The target is an acylphosphatase-2-like protein from Bilateria. Its site is a surface formed by two helical stretches and an adjoining loop, and the binder is a nanobody (VHH) of 124 residues.

Target sequence: MATGGKAESKTSVDFEVFGKVQGVFFRKNTQKTALSHGIVGWVKNTSQGTVQGQCQGTESKMKIMKEWLSKVGSKKSRIDNCDFKNERNIQSFEYRSFKITH

Starting nanobody sequence: AVQLQASGGGFVQPGGSLRLSCAASGFSFSIYDMGWFRQAPGKEREFVSYIYFLDDETYYADSVKGRFTISRDNSKNTVYLQMNSLRAEDTATYYCAKYRGPRGYPRASSVDYWGQGTQVTVSS

Backbone model:
Amino acid sequence: MATGGKAESKTSVDFEVFGKVQGVFFRKNTQKTALSHGIVGWVKNTSQGTVQGQCQGTESKMKIMKEWLSKVGSKKSRIDNCDFKNERNIQSFEYRSFKITH
Amino acid sequence: AVQLQASGGGFVQPGGSLRLSCAASGFSFSIYDMGWFRQAPGKEREFVSYIYFLDDETYYADSVKGRFTISRDNSKNTVYLQMNSLRAEDTATYYCAKYRGPRGYPRASSVDYWGQGTQVTVSS
């Protein structure tokens, strides 16, 4: 049984971003923003024209990352909506980096 | 509430230097682009400088290139403007600006919030 440790509350969330989000460097900027805030996970384009992925980080950094994904985006993107799913507390990060995948 | 508190203005001789600071609060500073504008009496507010939130991309108005440097410190929620080789025509109230999103540089209409401004006076 784990004790203590809530000082670093770690969370995981899946996301999907809708709008003009492919072909506008959205994935590259997701990776850069994630790495600059200590966020690990992955991001990819979908065949439906969206961007989806998973972020894991400390609670405060995850709040910042979610704001970027839903309101800011890359320079030429237009974010129409961002869905967050499977938000949960985690004991440890499941990735060592933040990667662009397929 | 978003607040942008600019400081560091003052009176300086031509050729001198000043460093402006803009302390930000009330928003997630580390993911928003920031800039500086200035307004001389009787003139429209004009673009001075812009910095991308990752501190890897900056832009300057032609009139200040090579003399002014914008920077930011995300750990202090602060954006700076180092002004060197100051000239009389740099006299203005300087405003820091938070952009709504990554588009709209250099337009004032793309600014989400303005600071209160700090006066810079360059006089021979």

Every structure and binding outcome described here is computed rather than measured. Numbering runs sequentially along each chain and follows no antibody scheme.

On the target, the helices present Asn29, Lys32, Thr33, Ser36 and His37, then Lys63, Ile64, Glu67, Trp68, Lys71 and Val72, while the loop adds Gly73, Ser74 and Lys75. On the nanobody, positions 28 to 32 lie in CDR1, 52 to 56 in CDR2, and 102 and 103 in CDR3. Each design is made from, and compared with, the best sequence so far, called the parent sequence.

On this prediction, F53L would make binding weaker. The binder's Phe53 rests against target Thr33 and Trp68, whereas the leucine variant has no reliable placement on the target. Leucine is also hydrophobic, so the loss suggests that this spot favors the reach or flat face of an aromatic ring. The starting nanobody remains the parent sequence.

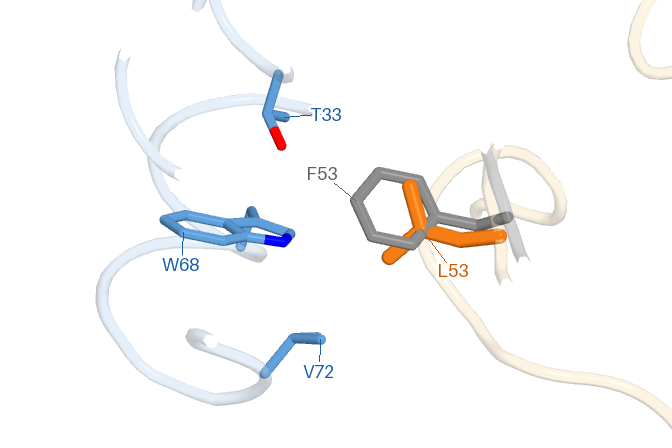
F53L beside target Thr33, Trp68 and Val72, with the old side chain in gray, the new one in orange and target residues in blue. Only one of the repeated predictions is pictured each time, with dashes for its possible hydrogen bonds; a bond that most other predictions lack is treated as absent in the text.

With Y32L/Y52I, the binder is predicted to bind the target less readily. In the parent sequence, Tyr32 hydrogen-bonds to target Glu67 and leans on target Val72, while Tyr52 hydrogen-bonds to target Asn29. Neither aliphatic side chain can make such bonds, which may explain why the modelled complex becomes uncertain. Both replacements are dropped.

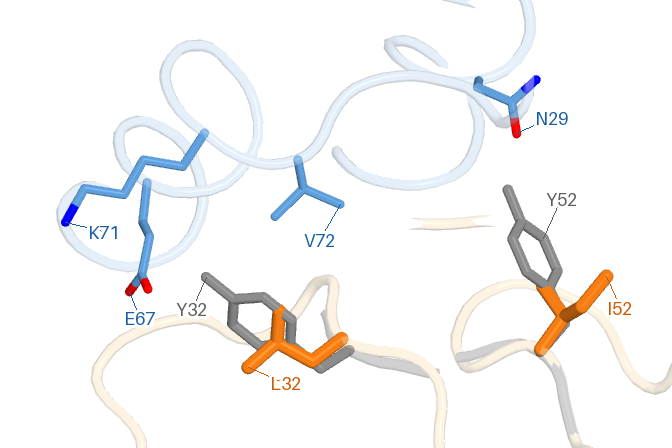
Y32L/Y52I laid onto the parent's pose, near target Asn29, Glu67, Lys71 and Val72.

In the presence of I31L/R103T, modelled binding appears diminished. The binder's Ile31 nestles among target Ile64, Glu67 and Trp68, and its Arg103 lies along target Lys75. The variant gives no trustworthy contacts to compare. Leucine's different branching may fit poorly, or threonine may be too short to reach the loop, and the parent sequence stays.

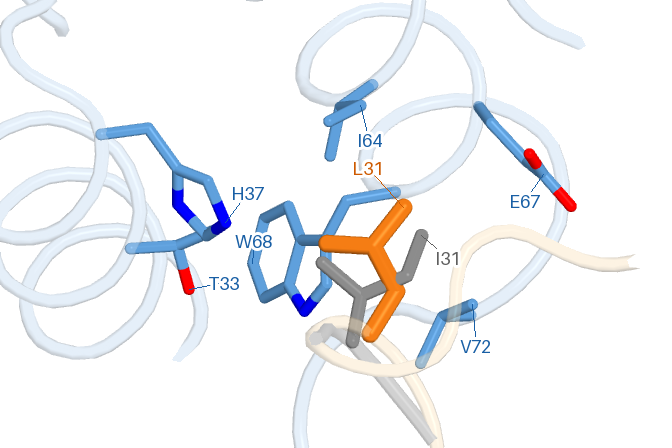
I31L superimposed on the parent's pose, with target residues including Ile64, Glu67 and Trp68.

The P102A/R103H variant's predicted affinity stays about level with that of the parent sequence. Like the proline, the binder's Ala102 touches target Ser74 and Lys75, but it loses target Val72. Its His103 exchanges packing against target Lys75 for a hydrogen bond to that residue's backbone. The gain may offset the losses, and the design is not carried forward.

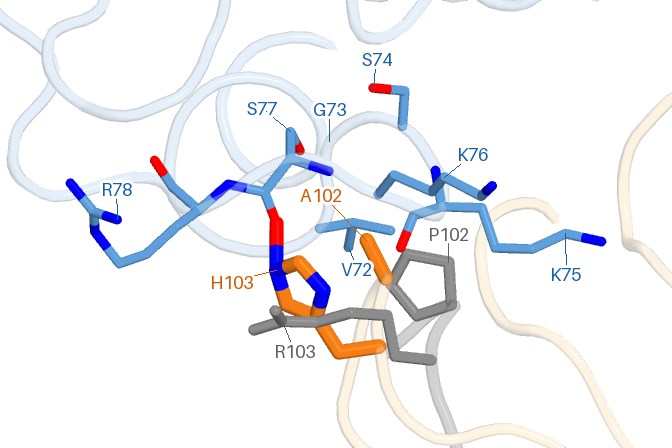
P102A/R103H alongside the target segment from Val72 to Arg78.

Assuming the binder acquires F53Y, the complex is expected to be far more stable. Where the binder's Phe53 only packs against target Thr33 and Trp68, Tyr53 hydrogen-bonds to both, and its Ser28 also gains contact with target Ile64. The added hydroxyl plausibly satisfies the threonine hydroxyl and the indole NH while the ring still fills the space. This design becomes the parent sequence.

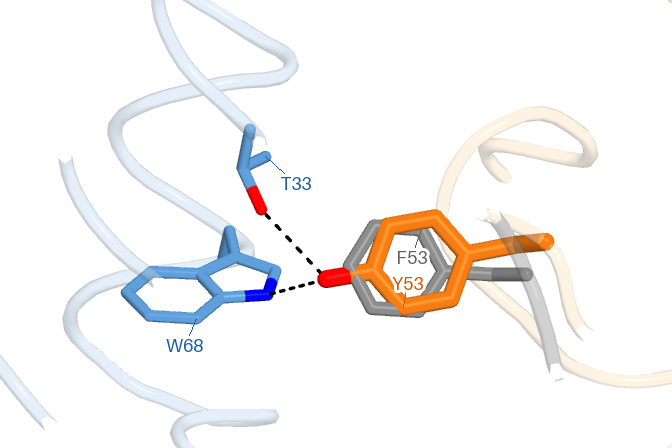
F53Y next to target Thr33 and Trp68.

After D55E/R103K, the binder is predicted to hold the target about as tightly as the parent sequence does. Its Asp55 only grazes target Lys32, and Glu55 finds no lasting partner. Its Lys103, long and positive like arginine, keeps the contact with target Lys75. Elsewhere, binder Tyr53 gains packing against target Thr33, while binder Ser28 loses target Ile64. The parent sequence is unchanged.

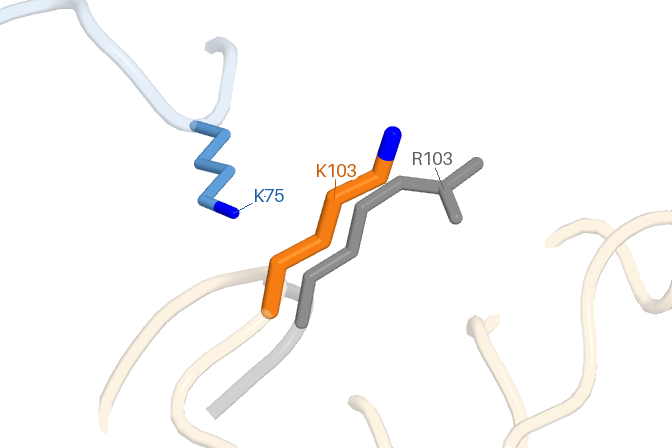
R103K next to target Lys75.

By the computed comparison, Y52S/D55E would make binding stronger. In the current parent sequence, Tyr52 and Asp55 merely brush target Asn29 and Lys32 respectively, and neither new residue makes a steady contact. Removing a bulky neighbor may help binder Tyr53, which gains packing against target Thr33. However, the previous design gains that same contact without benefit, so the contacts do not fully explain the result. Both replacements are carried forward.

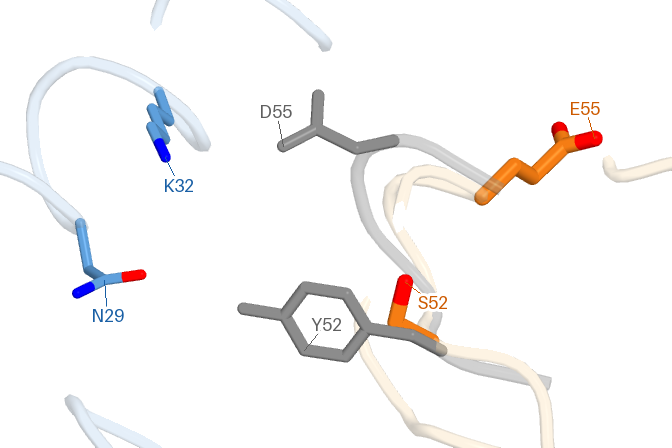
Y52S/D55E with target Asn29 and Lys32.

Carrying S28R/I31N, the binder is expected to bind far less readily. In the parent sequence, Ser28 hydrogen-bonds to target Glu67, and Ile31 covers target Ile64, Glu67 and Trp68. The variant cannot be placed with confidence. Polar asparagine probably suits that largely nonpolar patch poorly, and arginine may add crowding or repulsion near target Lys63. Neither is kept.

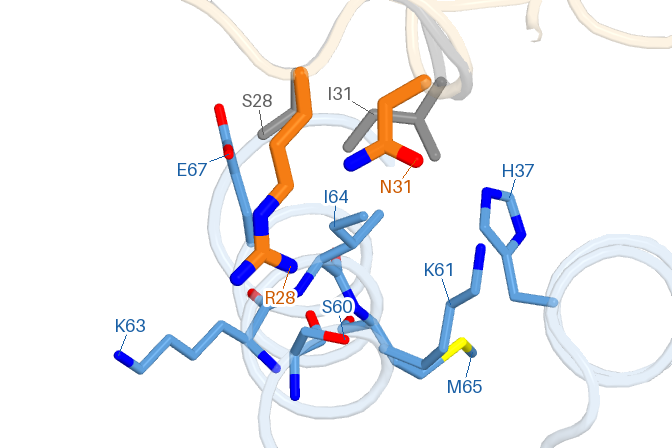
S28R/I31N laid onto the parent's pose, near target His37, Lys63, Ile64 and Glu67.

With Y53F/E55D present, predicted binding appears greatly diminished. These reversions remove the hydroxyl through which binder Tyr53 bonds to target Thr33 and Trp68, and no dependable binding geometry remains. Since binder Glu55 has no steady contact to lose, the hydroxyl is the likelier cause, in agreement with the earlier F53Y result. The parent sequence stands.

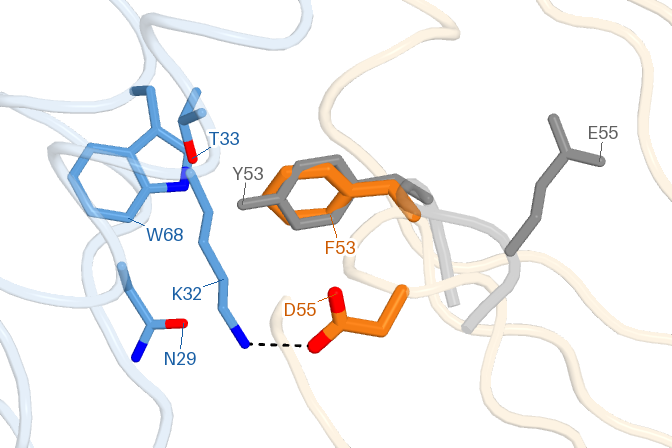
Y53F/E55D with target Asn29, Lys32, Thr33 and Trp68.

The I31H/L54F variant's computed affinity sinks far below that of the parent sequence. Histidine puts a polar ring where binder Ile31 meets target Ile64, Glu67 and Trp68, and phenylalanine adds bulk where binder Leu54 lies against target Lys32. Either could spoil a close fit, but the modelled complex is too uncertain to tell which. The design is set aside.

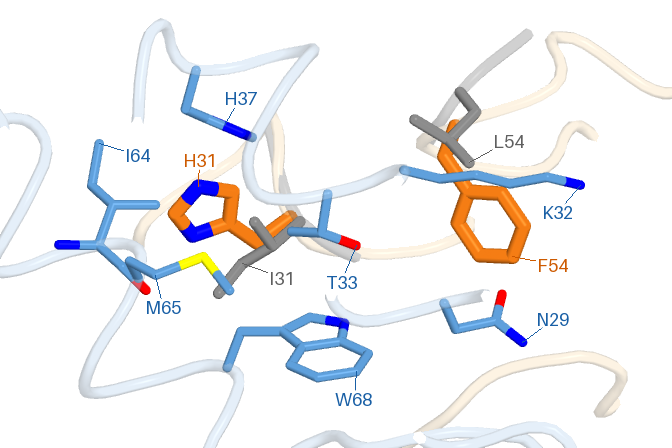
I31H/L54F superimposed on the parent's pose, near target Lys32, His37, Ile64 and Trp68.

If the binder takes on S30A/R103K, the complex is predicted to be far less stable. Its Ser30 both hydrogen-bonds to and packs against target His37, which Ala30 hardly reaches. Its Lys103 preserves the contact with target Lys75, as in the neutral D55E/R103K design, so the missing serine hydroxyl is the more probable cause. The parent sequence is retained.

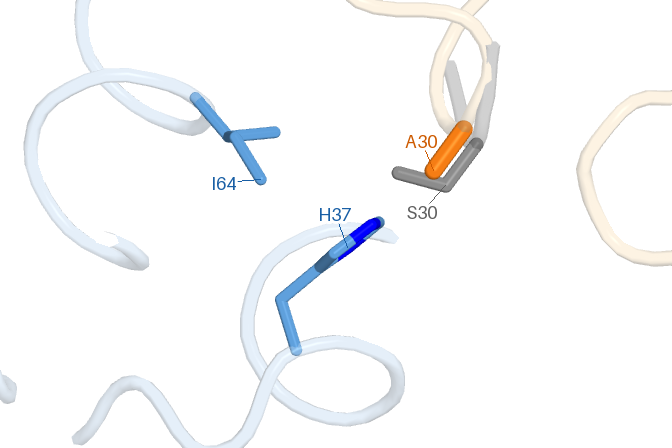
S30A beside target His37 and Ile64.

After Y53W/R103E, the modelled binder holds the target much more loosely than the parent sequence does. No convincing arrangement of the two proteins emerges. Tryptophan is larger than binder Tyr53 and lacks its hydroxyl for target Thr33 and Trp68. Glutamate at binder position 103 might seem a good partner for target Lys75, but any such attraction fails to rescue the pair, which is discarded.

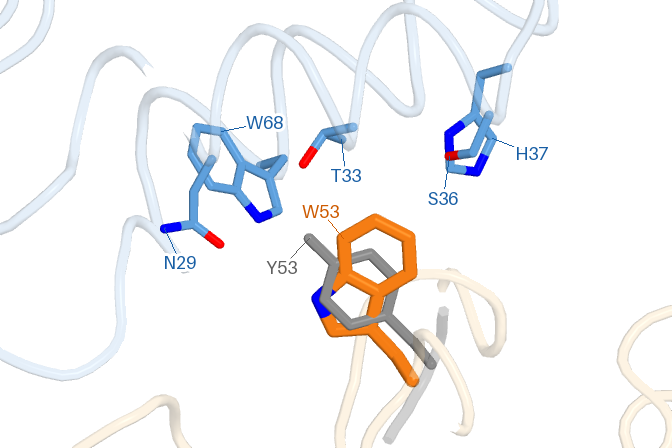
Y53W among target Asn29, Thr33, Ser36, His37 and Trp68.

On this prediction, Y53W/P102M would make binding far weaker. The binder again gives up the Tyr53 hydroxyl, and flexible methionine displaces its rigid Pro102, which sits against target Val72 and Lys75. The new contacts cannot be read reliably. Two poor designs sharing Trp53 cast suspicion on it, though neither tests it alone. The parent sequence stays.

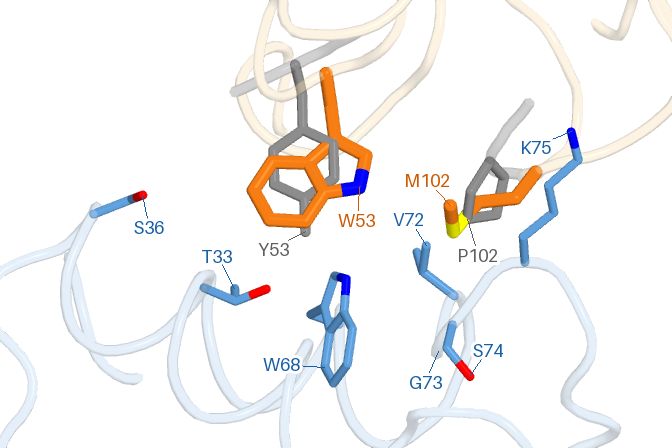
Y53W/P102M with target residues including Thr33, Trp68, Val72 and Lys75.

Given I31K/Y32A, the binder is predicted to bind the target much less readily. Lysine brings a charge to the spot where binder Ile31 meets target Ile64 and Trp68, and alanine removes the side chain with which binder Tyr32 engages target Glu67 and Val72. Losing two adjacent anchors may be why the variant has no well-defined position on the target. Neither replacement is kept.

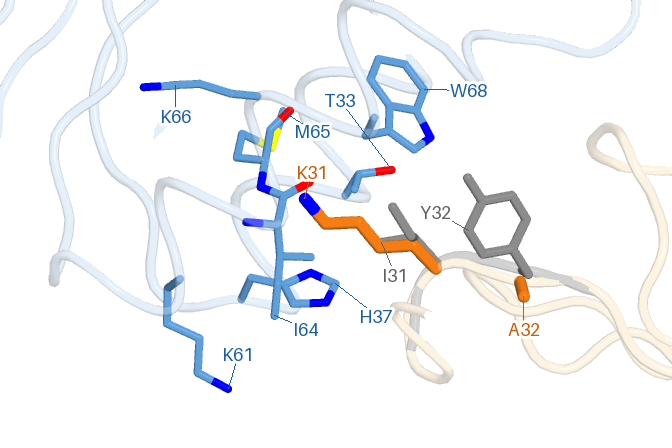
I31K/Y32A laid onto the parent's pose, near target Thr33, His37, Ile64 and Trp68.

In the presence of S30E, computed binding appears sharply diminished. The binder's Glu30 still packs against target His37 and now reaches target Ile64, but the serine's hydrogen bond to the histidine is gone. Alanine loses that bond too, which suggests that the position needs a small, well-placed hydroxyl more than extra contact. Ser30 stays in the parent sequence.

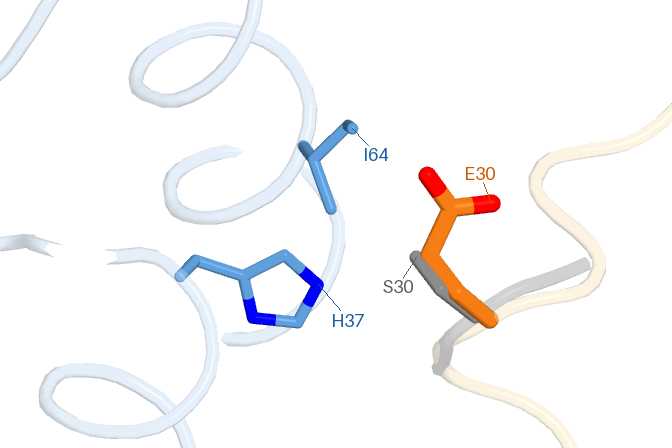
S30E beside target His37 and Ile64.

The S28Y/R103K variant's predicted affinity rises above that of the parent sequence. The binder trades the hydrogen bond from its Ser28 to target Glu67 for a Tyr28 ring spread across target Lys63, Ile64 and Glu67, while its Lys103 maintains contact with target Lys75. Even charged side chains have nonpolar stems on which a ring can rest. That broader packing is the likely source of the gain, although S28Y is not tested alone. Both replacements are kept.

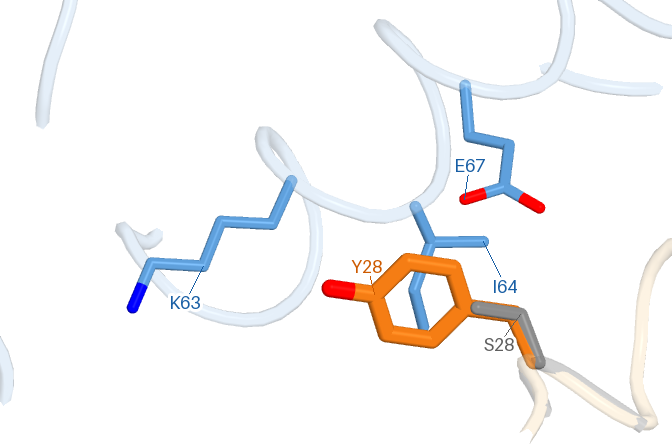
S28Y with target Lys63, Ile64 and Glu67.

This last design is the best overall. It differs from the start by S28Y/Y52S/F53Y/D55E/R103K, its interface is modelled with confidence, and it is predicted to bind far better than the starting nanobody.

Final nanobody sequence: AVQLQASGGGFVQPGGSLRLSCAASGFYFSIYDMGWFRQAPGKEREFVSYISYLEDETYYADSVKGRFTISRDNSKNTVYLQMNSLRAEDTATYYCAKYRGPKGYPRASSVDYWGQGTQVTVSS

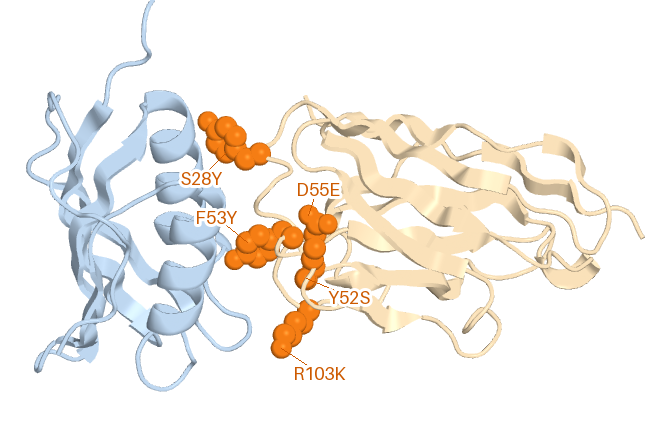
The whole final complex, with the target in pale blue, the binder in pale orange and the side chains that differ from the start as orange spheres.

Against this target, the predictions favor a binder that combines close packing on the helices with well-placed hydroxyl groups. The clearest preference is for tyrosine at binder position 53, hydrogen-bonded to target Thr33 and Trp68. In CDR1, they favor Tyr28 across target Lys63, Ile64 and Glu67, a small Ser30 bonded to target His37, a hydrophobic Ile31 against target Ile64 and Trp68, and Tyr32 spanning target Glu67 and Val72. The binder's Leu54 covers target Lys32, and its Pro102 and Lys103 meet the loop around target Lys75, where some variation seems tolerated. Binder positions 52 and 55 need no steady target contact, and serine and glutamate serve there together.

The predictions argue most directly against leucine or phenylalanine at binder position 53 and glutamate at 30. On the less certain evidence of paired replacements, they also disfavor tryptophan at 53, alanine at 30, small or aliphatic side chains at 32, and every tested substitute for isoleucine at 31.